# Mutational analysis of a nanobody against a DUF4898 domain

A methionine in a loop marks the binding site on this DUF4898 domain-containing protein from Acidianus sulfidivorans, alongside a β-strand and a short helix. The binder is a 126-residue nanobody. All structures and binding outcomes here come from prediction rather than experiment.

Target sequence: MGKSINRSDDLLMSNKESSIIEALEIAGNYIVCERKRVIPLSMISDYEKFFRFIISKNTTKIHLVIPMSMTADSSKIKNIIESIIPYAEVRVYVSDKIRENIILCSDFS

Starting nanobody: QVQLVESGGGPVEAGGSLRLSCAASGRTSSISAMAWFRQAPGKEREFLSVLFLSGSSTSIADSVKGRFTMSRDPAKITVYLQMNGLKPEDTAVYYCAAERSPGGFFSLDWDEEADWGQGTQVTVSS

Predicted complex (target, then binder):
């Protein structure tokens, strides 16, 4: 099973999808990790419940990219993640290139 | 290399206001974002606000939302932090930071490798 994005399909994508692709390219050059996930904000109704579900206990690093609209929640989110994995490296970045998603970048032991 | 100079700090009574400035000089064309942090004695450096230069878009940390506002000079690489309703717990050294990495990202955590100013002291008396 192979997944690929046709370049003509990229050109037909919405501005929202183009911004996500741009953010992933920049994140790949800037934030390096074993696993990157793009998670729609619509999937996140309760930060503690969501992050406890998605974060594995063997996680050694979380680099999280949030949109500008989530900046006010950044300290709360970081505290939640650190309570789940208190010995892991946790860093939060804000991006003006994403609007309705977060990017979760993880390493594992 | 970028040099950042903060100014506008000082003593102020609770409920008062201050406007901090951060002027950038040097290789400023590479700056993609500017931000404000603060550090109270014995505490870790706390993110306050970021401004991305390409769109002048800003956001602000919850701890100061509604009281602090970040803005920029439209003609030069200078950013401001307007601080209203100051409280004793706002007492800290306030730092300006600049990001020169590819645009669109700014770390909300302390990074010794970023371009930092030397800081300006804000002291809020009760």
């Amino acid at each position: 099973m192979g997944k690929s994005i046709n370049r003509s399909d990229d050109l037909l994508m919405s501005n929202k999808e183009s911004s996500i692709i741009e953010a992933l390219e920049i994140a790949g050059n800037y934030i390096v990790c074993e696993r990157k996930r793009v998670i729609p904000l619509s999937m996140i109704s309760d930060y503690e419940k969501f992050f406890r579900f998605i974060i594995s206990k063997n996680t050694t690093k979380i680099h999280l990219v949030i949109p500008m609209s989530m900046t006010a929640d950044s300290s709360k989110i970081k505290n939640i993640i650190e309570s789940i994995i208190p010995y892991a490296e946790v860093r939060v970045y804000v991006s003006d290139k994403i609007r309705e998603n977060i990017i979760l970048c993880s390493d594992f032991s | 290399q970028v040099q950042l100079v903060e100014s506008g700090g000082g003593p102020v009574e609770a409920g008062g206001s201050l406007r901090l400035s951060c002027a950038a000089s040097g290789r400023t064309s590479s700056i993609s974002a500017m931000a404000w942090f603060r550090q109270a004695p014995g505490k870790e450096r706390e993110f306050l606000s970021v401004l991305f230069l390409s769109g002048s878009s800003t956001s602000i940390a919850d701890s100061v939302k509604g009281r602090f506002t970040m803005s920029r000079d439209p003609a030069k690489i200078t950013v401001y932090l307007q601080m209203n309703g100051l409280k004793p717990e706002d007492t800290a050294v306030y730092y300006c930071a600049a990001e020169r990495s590819p645009g669109g990202f700014f770390s909300l955590d302390w990074d010794e490798e970023a371009d930092w100013g030397q800081g300006t002291q804000v002291t809020v008396s009760s």

Numbering is sequential along each chain, not by an antibody scheme. Initially, the nanobody's CDR2 covers that methionine, target M68, while CDR3 forms backbone hydrogen bonds along target residues V92 to D96. Each variant is built on and compared with the incumbent, the best design so far. All mutations are in the nanobody.

## CDR3 and CDR2 along the target strand

The first variant combines S101→H, P102→L and F105→E. S101 rests on target Y30, P102 grazes I26, and F105 lies among target A23, I26, A27, Y30, I31 and V65. Computed for this trio: much weaker binding. No reliable pose emerges. A carboxylate in such nonpolar surroundings is the likeliest liability, although it is not tested alone.

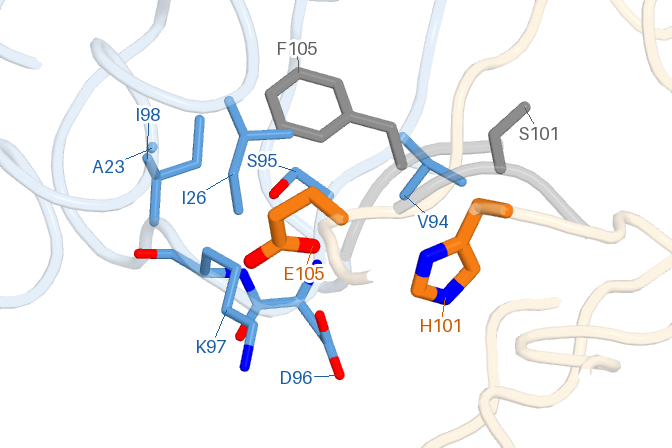
F105→E and S101→H laid onto the earlier pose near target A23, I26 and V94–I98, with old side chains gray, new ones orange and target residues blue. Dashes in these pictures mark polar contacts in a single prediction; the description keeps to bonds found in a majority of the models.

F52→R and D109→N alter a ring lying against target M68, V94 and D96 and an aspartate that forms a salt bridge with target K78. The variant looks like a far worse binder in the prediction, which cannot place it with confidence. Losing nonpolar cover, the charge pair or both could be responsible.

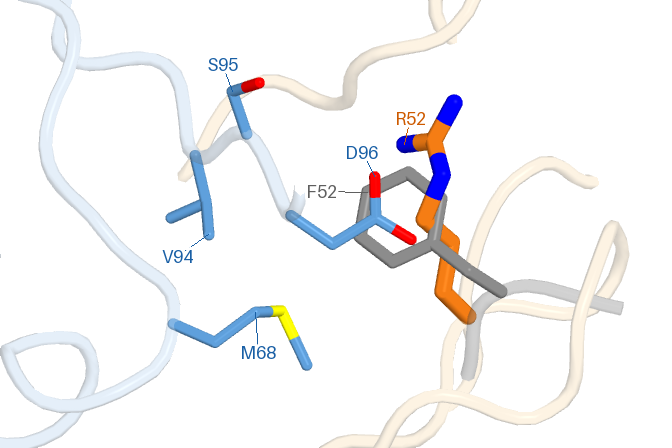
F52→R beside target M68, V94, S95 and D96.

F52→Y changes the same ring, together with S59→D and G104→F. S59 touches target M68 and hydrogen-bonds to T71, and the G104 backbone bonds to target S95 and D96. Computationally, this binder compares very unfavorably with the incumbent. Again the pose is uncertain, perhaps because close-fitting positions must take on bulk or charge.

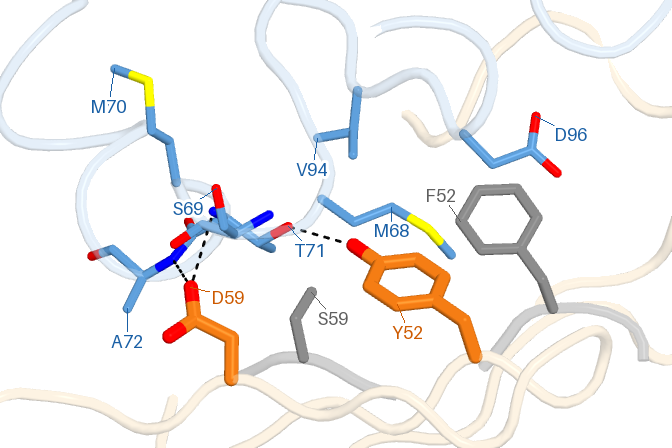
F52→Y and S59→D near target M68–A72, V94 and D96.

G55→S, F105→L and S107→N involve a glycine without steady contact, the CDR3 phenylalanine in the nonpolar patch and a serine against target Y93. Computed for these mutations: tighter binding, and all three are carried forward. S55 hydrogen-bonds to target D96, L105 settles against target I20, A23, L24 and V65, and N107 stays on Y93. Nanobody F52 also reaches target S95, while G104 loses its bond to D96. The new polar contact or leucine's fit may explain the gain.

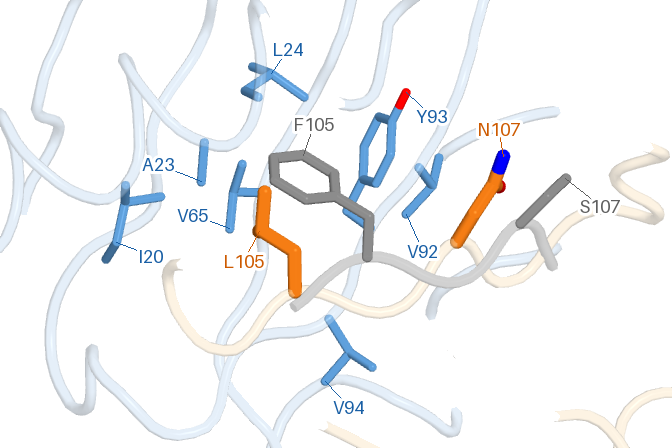
F105→L and S107→N with target I20, A23, L24, V65 and V92–V94.

## The loops around target M68 and D96

S57→R and E99→D replace a serine that brushes target M68 and a glutamate now lacking a steady partner. The modelled variant looks like a worse binder than the incumbent. R57 lies along target M68 and bonds to the D96 backbone, but approaches the like charge of target R99. D99 finds no partner, and nanobody D109 loses its hydrogen bond to the target V92 backbone. These mixed changes single out no cause.

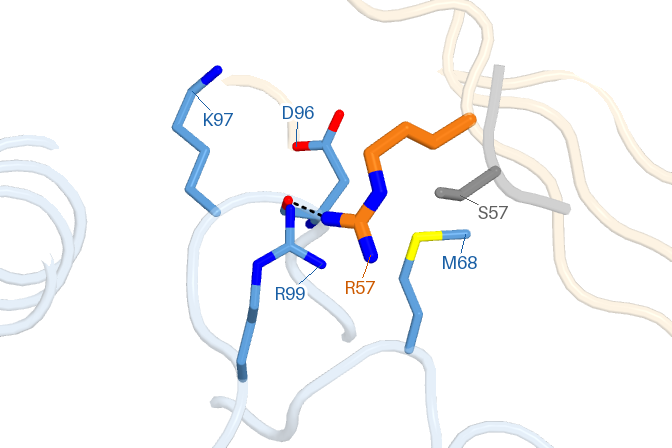
S57→R near target M68, D96, K97 and R99.

S57→R next accompanies P102→S and G104→T. P102 has no steady contact, and the G104 backbone bonds to target S95. Computationally, this combination binds far less favorably than the incumbent. R57 behaves as before, the S102 backbone bonds to target Y30, and T104 keeps the S95 bond while touching target K97. The contacts do not explain the loss.

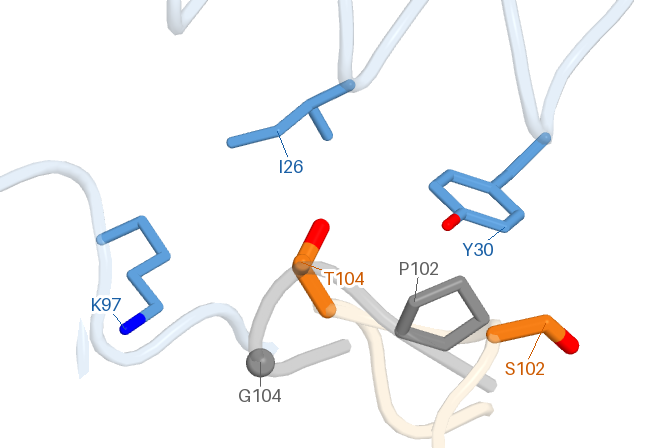
G104→T and P102→S near target I26, Y30 and K97, with the old binder laid onto the new pose.

Another variant joins S57→R and P102→S to L108→A and E113→S. L108 contacts target T71, V92 and V94, and E113 skims target A27. Computed for this set: tighter binding, making it the incumbent. A108 keeps the backbone bond to target V92, R57 rests on target M68 and D96, S102 grazes I26, and S113 has no steady contact. Nanobody F47 gains target A72 and V50 gains T71, while S59 leaves T71 and D62 leaves A72. A smaller residue at 108 may let the nanobody reseat against the helix, though no mutation is isolated.

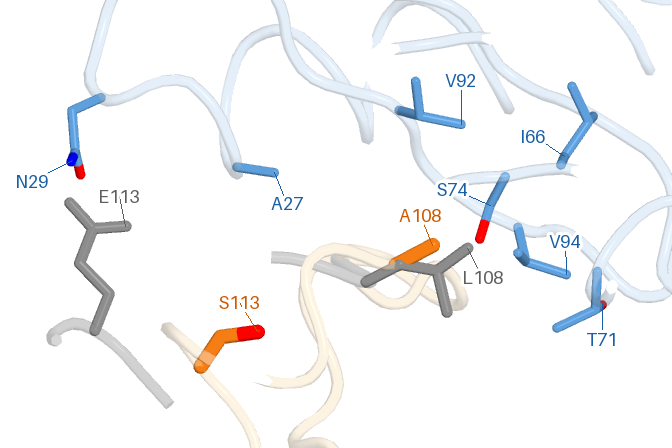
L108→A and E113→S with target A27, T71, S74, V92 and V94.

## The helix face and the strand edge

V50→G, S59→T, S102→F and F106→L come together. V50 touches target T71, S59 now bonds to the M68 backbone, S102 grazes I26, and F106 both bonds to and covers target V94. The variant looks like a much worse binder in the model. L106 preserves the V94 contacts and F102 only brushes target Y30, but G50 gives up T71, T59 lacks the hydrogen bond, and nanobody N107 leaves target Y93. Several small losses probably accumulate.

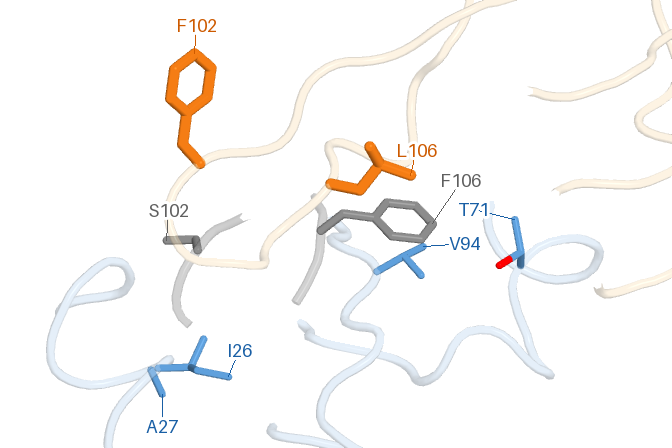
F106→L and S102→F near target I26, A27, T71 and V94.

S59→R, G104→Y and D109→E affect the serine on target M68, a glycine lightly touching target V94–D96, and the partner of target K78. Computationally, the result compares very poorly with the incumbent. No dependable pose is found. Each side chain grows, so crowding is plausible.

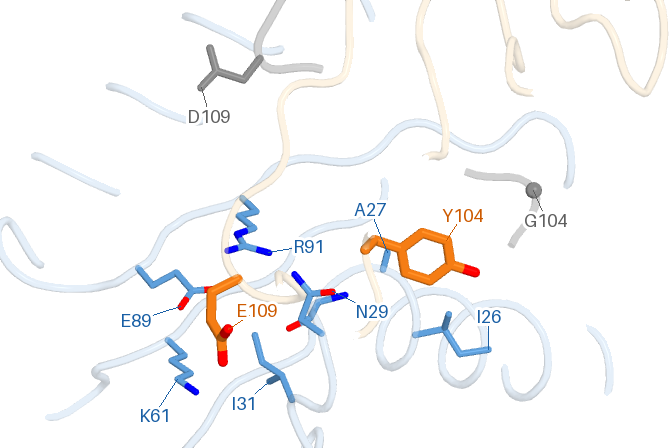
G104→Y and D109→E laid onto the earlier pose, with target I26–N29, I31, K61, E89 and R91.

S59→W is combined with L105→I, F106→V and W110→K. Besides the M68 and V94 contacts, this involves L105, now against target Y93 and S95, and W110, at the fringe of target T71 and S74. Computed for these four: much weaker binding. I105 keeps its neighbors, V106 retains only the backbone bond, and K110 has no steady contact. W59 occupies target T71 and A72, apparently displacing nanobody V50 and F47 from those residues. A new salt bridge between nanobody E112 and target R91 does not compensate.

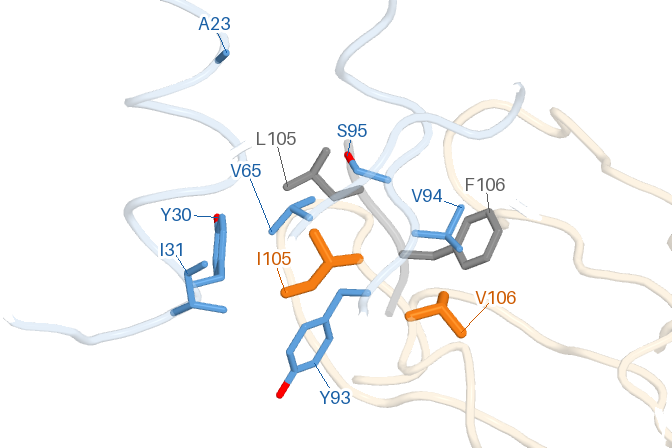
L105→I and F106→V with target A23, Y30, I31, V65 and Y93–S95.

F52→I, R57→W, S59→Q and F106→L change three residues gathered around target M68 and the ring over V94. The predicted variant looks like a far worse binder. Q59 bonds to the target backbone at S69, T71 and A72, W57 touches target M68 and S69, and L106 holds V94. However, I52 reaches only M68, and nanobody positions 52, 55 and 57 all lose target D96, which may outweigh the new bonds.

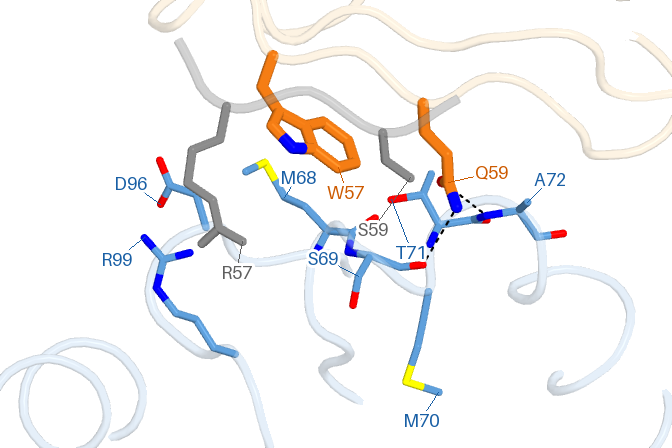
S59→Q and R57→W beside target M68–A72, D96 and R99.

## CDR3 and its flanking contacts

G103→A and D109→E modify a glycine with no steady contact and the aspartate paired with target K78. Computationally, this binder fares far worse than the incumbent, and its placement is unresolved. Glutamate preserves the charge, so the salt bridge may depend on side-chain length. Alternatively, the loop may need glycine's flexibility at 103.

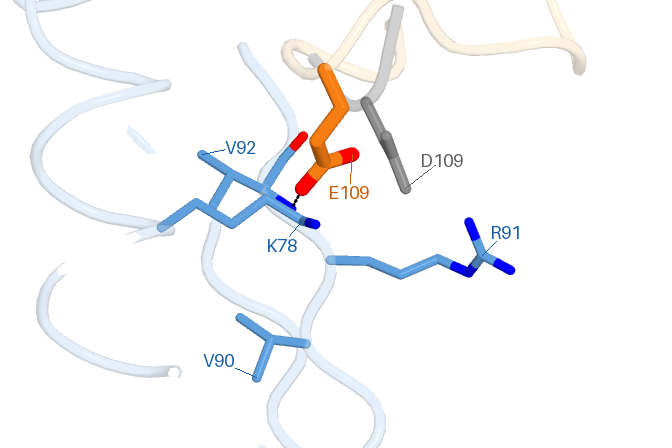
D109→E near target K78 and V90–V92.

R57→S and A108→L restore starting residues, alongside L105→Y and W110→G. R57 holds target M68 and D96, A108 touches V92, L105 lies on Y93 and S95, and W110 is peripheral. Computed for this variant: essentially unaltered binding, so the incumbent stays. S57 and G110 make little contact, but Y105 adds target N29 and I31, and L108 regains V94. Nanobody S59 and D62 return to the helix as V50 and F47 lose contacts there. Gains and losses seem to cancel.

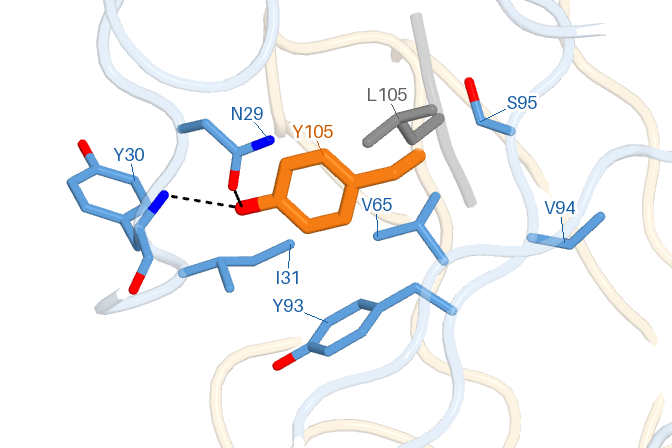
L105→Y among target N29–I31, V65 and Y93–S95.

W110→G recurs with S54→R, at a serine that just reaches target D96. This variant looks like a much worse binder in the prediction. Neither new residue makes a steady contact, so arginine gains no salt bridge. Nanobody F47, V50 and A108 lose side-chain contacts with target A72, T71 and V92, respectively. Because the preceding variant accommodates W110→G, suspicion falls on R54, although the backgrounds differ.

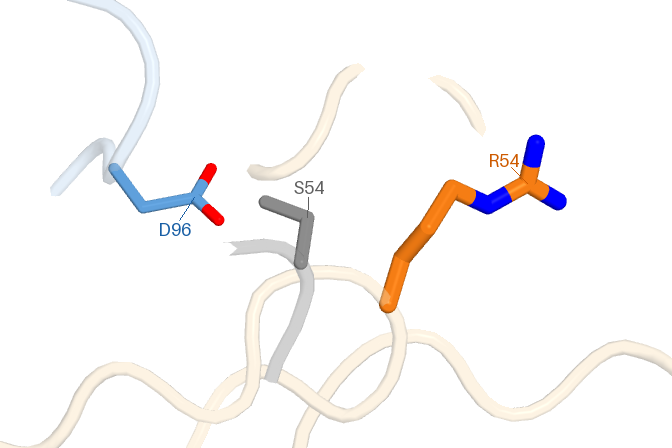
S54→R beside target D96.

E99→D, S102→P, L105→V and A108→L change the unpartnered glutamate, the serine near target I26, the leucine on target Y93 and S95, and the alanine on V92. Computationally, the variant binds unfavorably compared with the incumbent. D99 remains unpartnered and P102 meets target I26, but V105 touches only target A23. L108 contacts target V94 while nanobody F106 loses its side-chain hold there. Valine may be too short to span the site at 105.

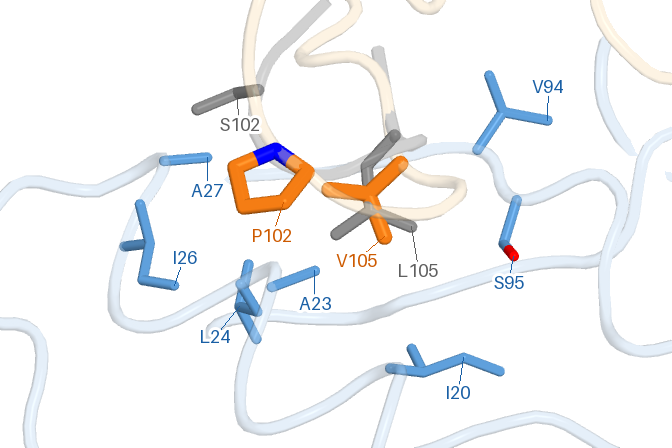
L105→V and S102→P with target I20, A23, L24, I26, A27, V94 and S95.

## The loop tips facing target S95–K97

S59→G, G104→D and L105→Y replace the serine bonded to target M68, the glycine near D96 and the leucine on Y93 and S95. Computed for these changes: much weaker binding. G59 loses the hydrogen bond, and Y105 lies against target E25, I26 and S95. D104 forms a backbone bond with target D96 and touches K97, but brings its negative charge close to that of D96. This repulsion and the lost serine bond are plausible causes.

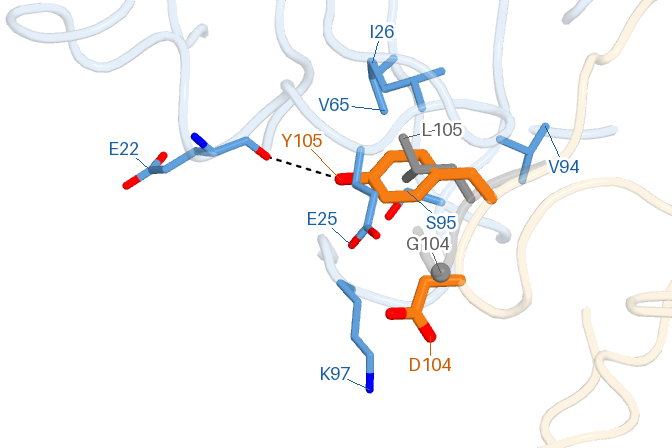
L105→Y and G104→D near target E22, E25, I26, V65, V94, S95 and K97.

F52→Q, S59→E and S102→G remove the ring spanning target M68 and V94–D96, the hydroxyl at M68 and a marginal contact with I26. The modelled variant looks like a worse binder. Q52 keeps target M68 and D96 but not V94 or S95, E59 touches M68 and S69 without the hydrogen bond, and G102 has no steady contact. Polar side chains probably cover this surface less well than phenylalanine.

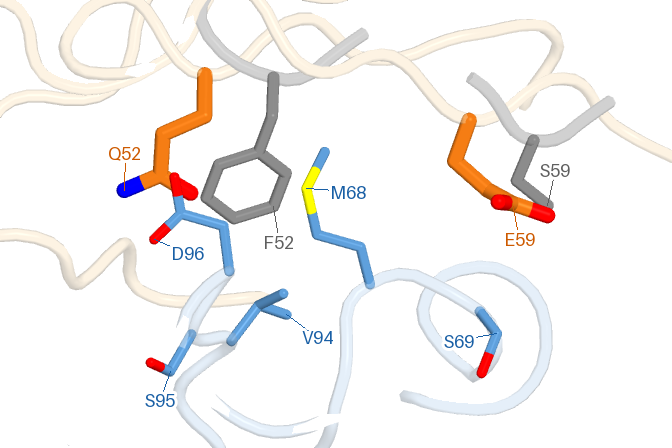
F52→Q and S59→E with target M68, S69 and V94–D96.

S101→G and G104→T alter a serine without steady contact and the glycine skimming target V94–D96. Computationally, this binder compares favorably with the incumbent and replaces it. The T104 backbone bonds to target S95 and D96, and the residue rests against K97. G101 makes no steady contact, and nanobody A108 keeps only its backbone bond to target V92. Since G104→T earlier appears in a much weaker predicted binder, its value seems to depend on context, perhaps flexibility from G101 or the reseating that accompanies A108.

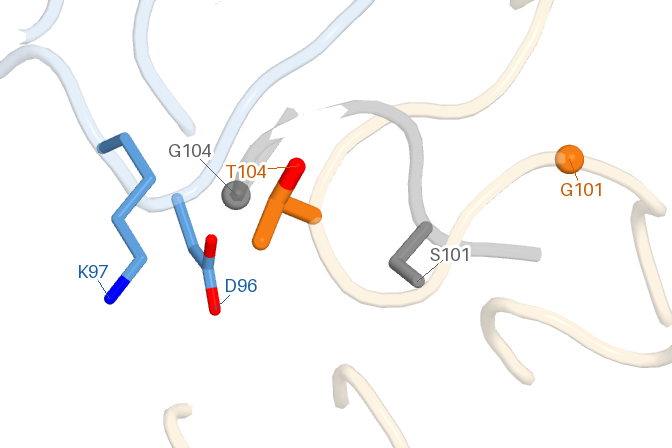
G104→T and S101→G near target D96 and K97.

## What the target wants

This last variant is the best overall, with a confidently modelled interface and predicted binding far better than that of the starting nanobody. It carries G55→S, S57→R, S101→G, P102→S, G104→T, F105→L, S107→N, L108→A and E113→S.

Final sequence: QVQLVESGGGPVEAGGSLRLSCAASGRTSSISAMAWFRQAPGKEREFLSVLFLSSSRTSIADSVKGRFTMSRDPAKITVYLQMNGLKPEDTAVYYCAAERGSGTLFNADWDESADWGQGTQVTVSS

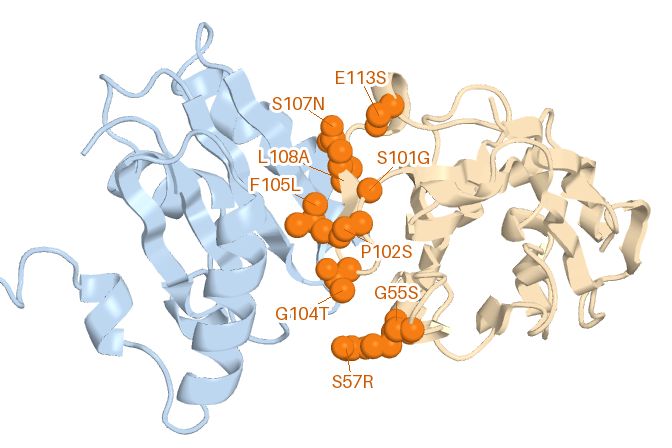
The final complex, with the target pale blue, the nanobody pale orange and side chains that differ from the start as orange spheres.

The predictions favor a CDR3 that pairs its backbone with the target strand and the following loop: nanobody A108 with V92, F106 with V94, and T104 with S95 and D96. They favor phenylalanine at 106 over target V94, a nonpolar or aromatic residue at 105 that joins N107 on target Y93, and aspartate at 109 for target K78. In CDR2, they favor phenylalanine at 52 across target M68 and V94, serine at 59 to bond with the M68 backbone, and hydrogen-bond donors at 55 and 57 for target D96. Nonpolar nanobody F47 and V50 cover the helix at target T71 and A72.

Every variant that replaces nanobody F52, S59, F106 or D109 is predicted to bind worse. The predictions also disfavor aromatic residues at 104, acidic residues at 104 or 105, and arginine at 54. Because mutations always arrive in groups, these preferences are inferences from combinations.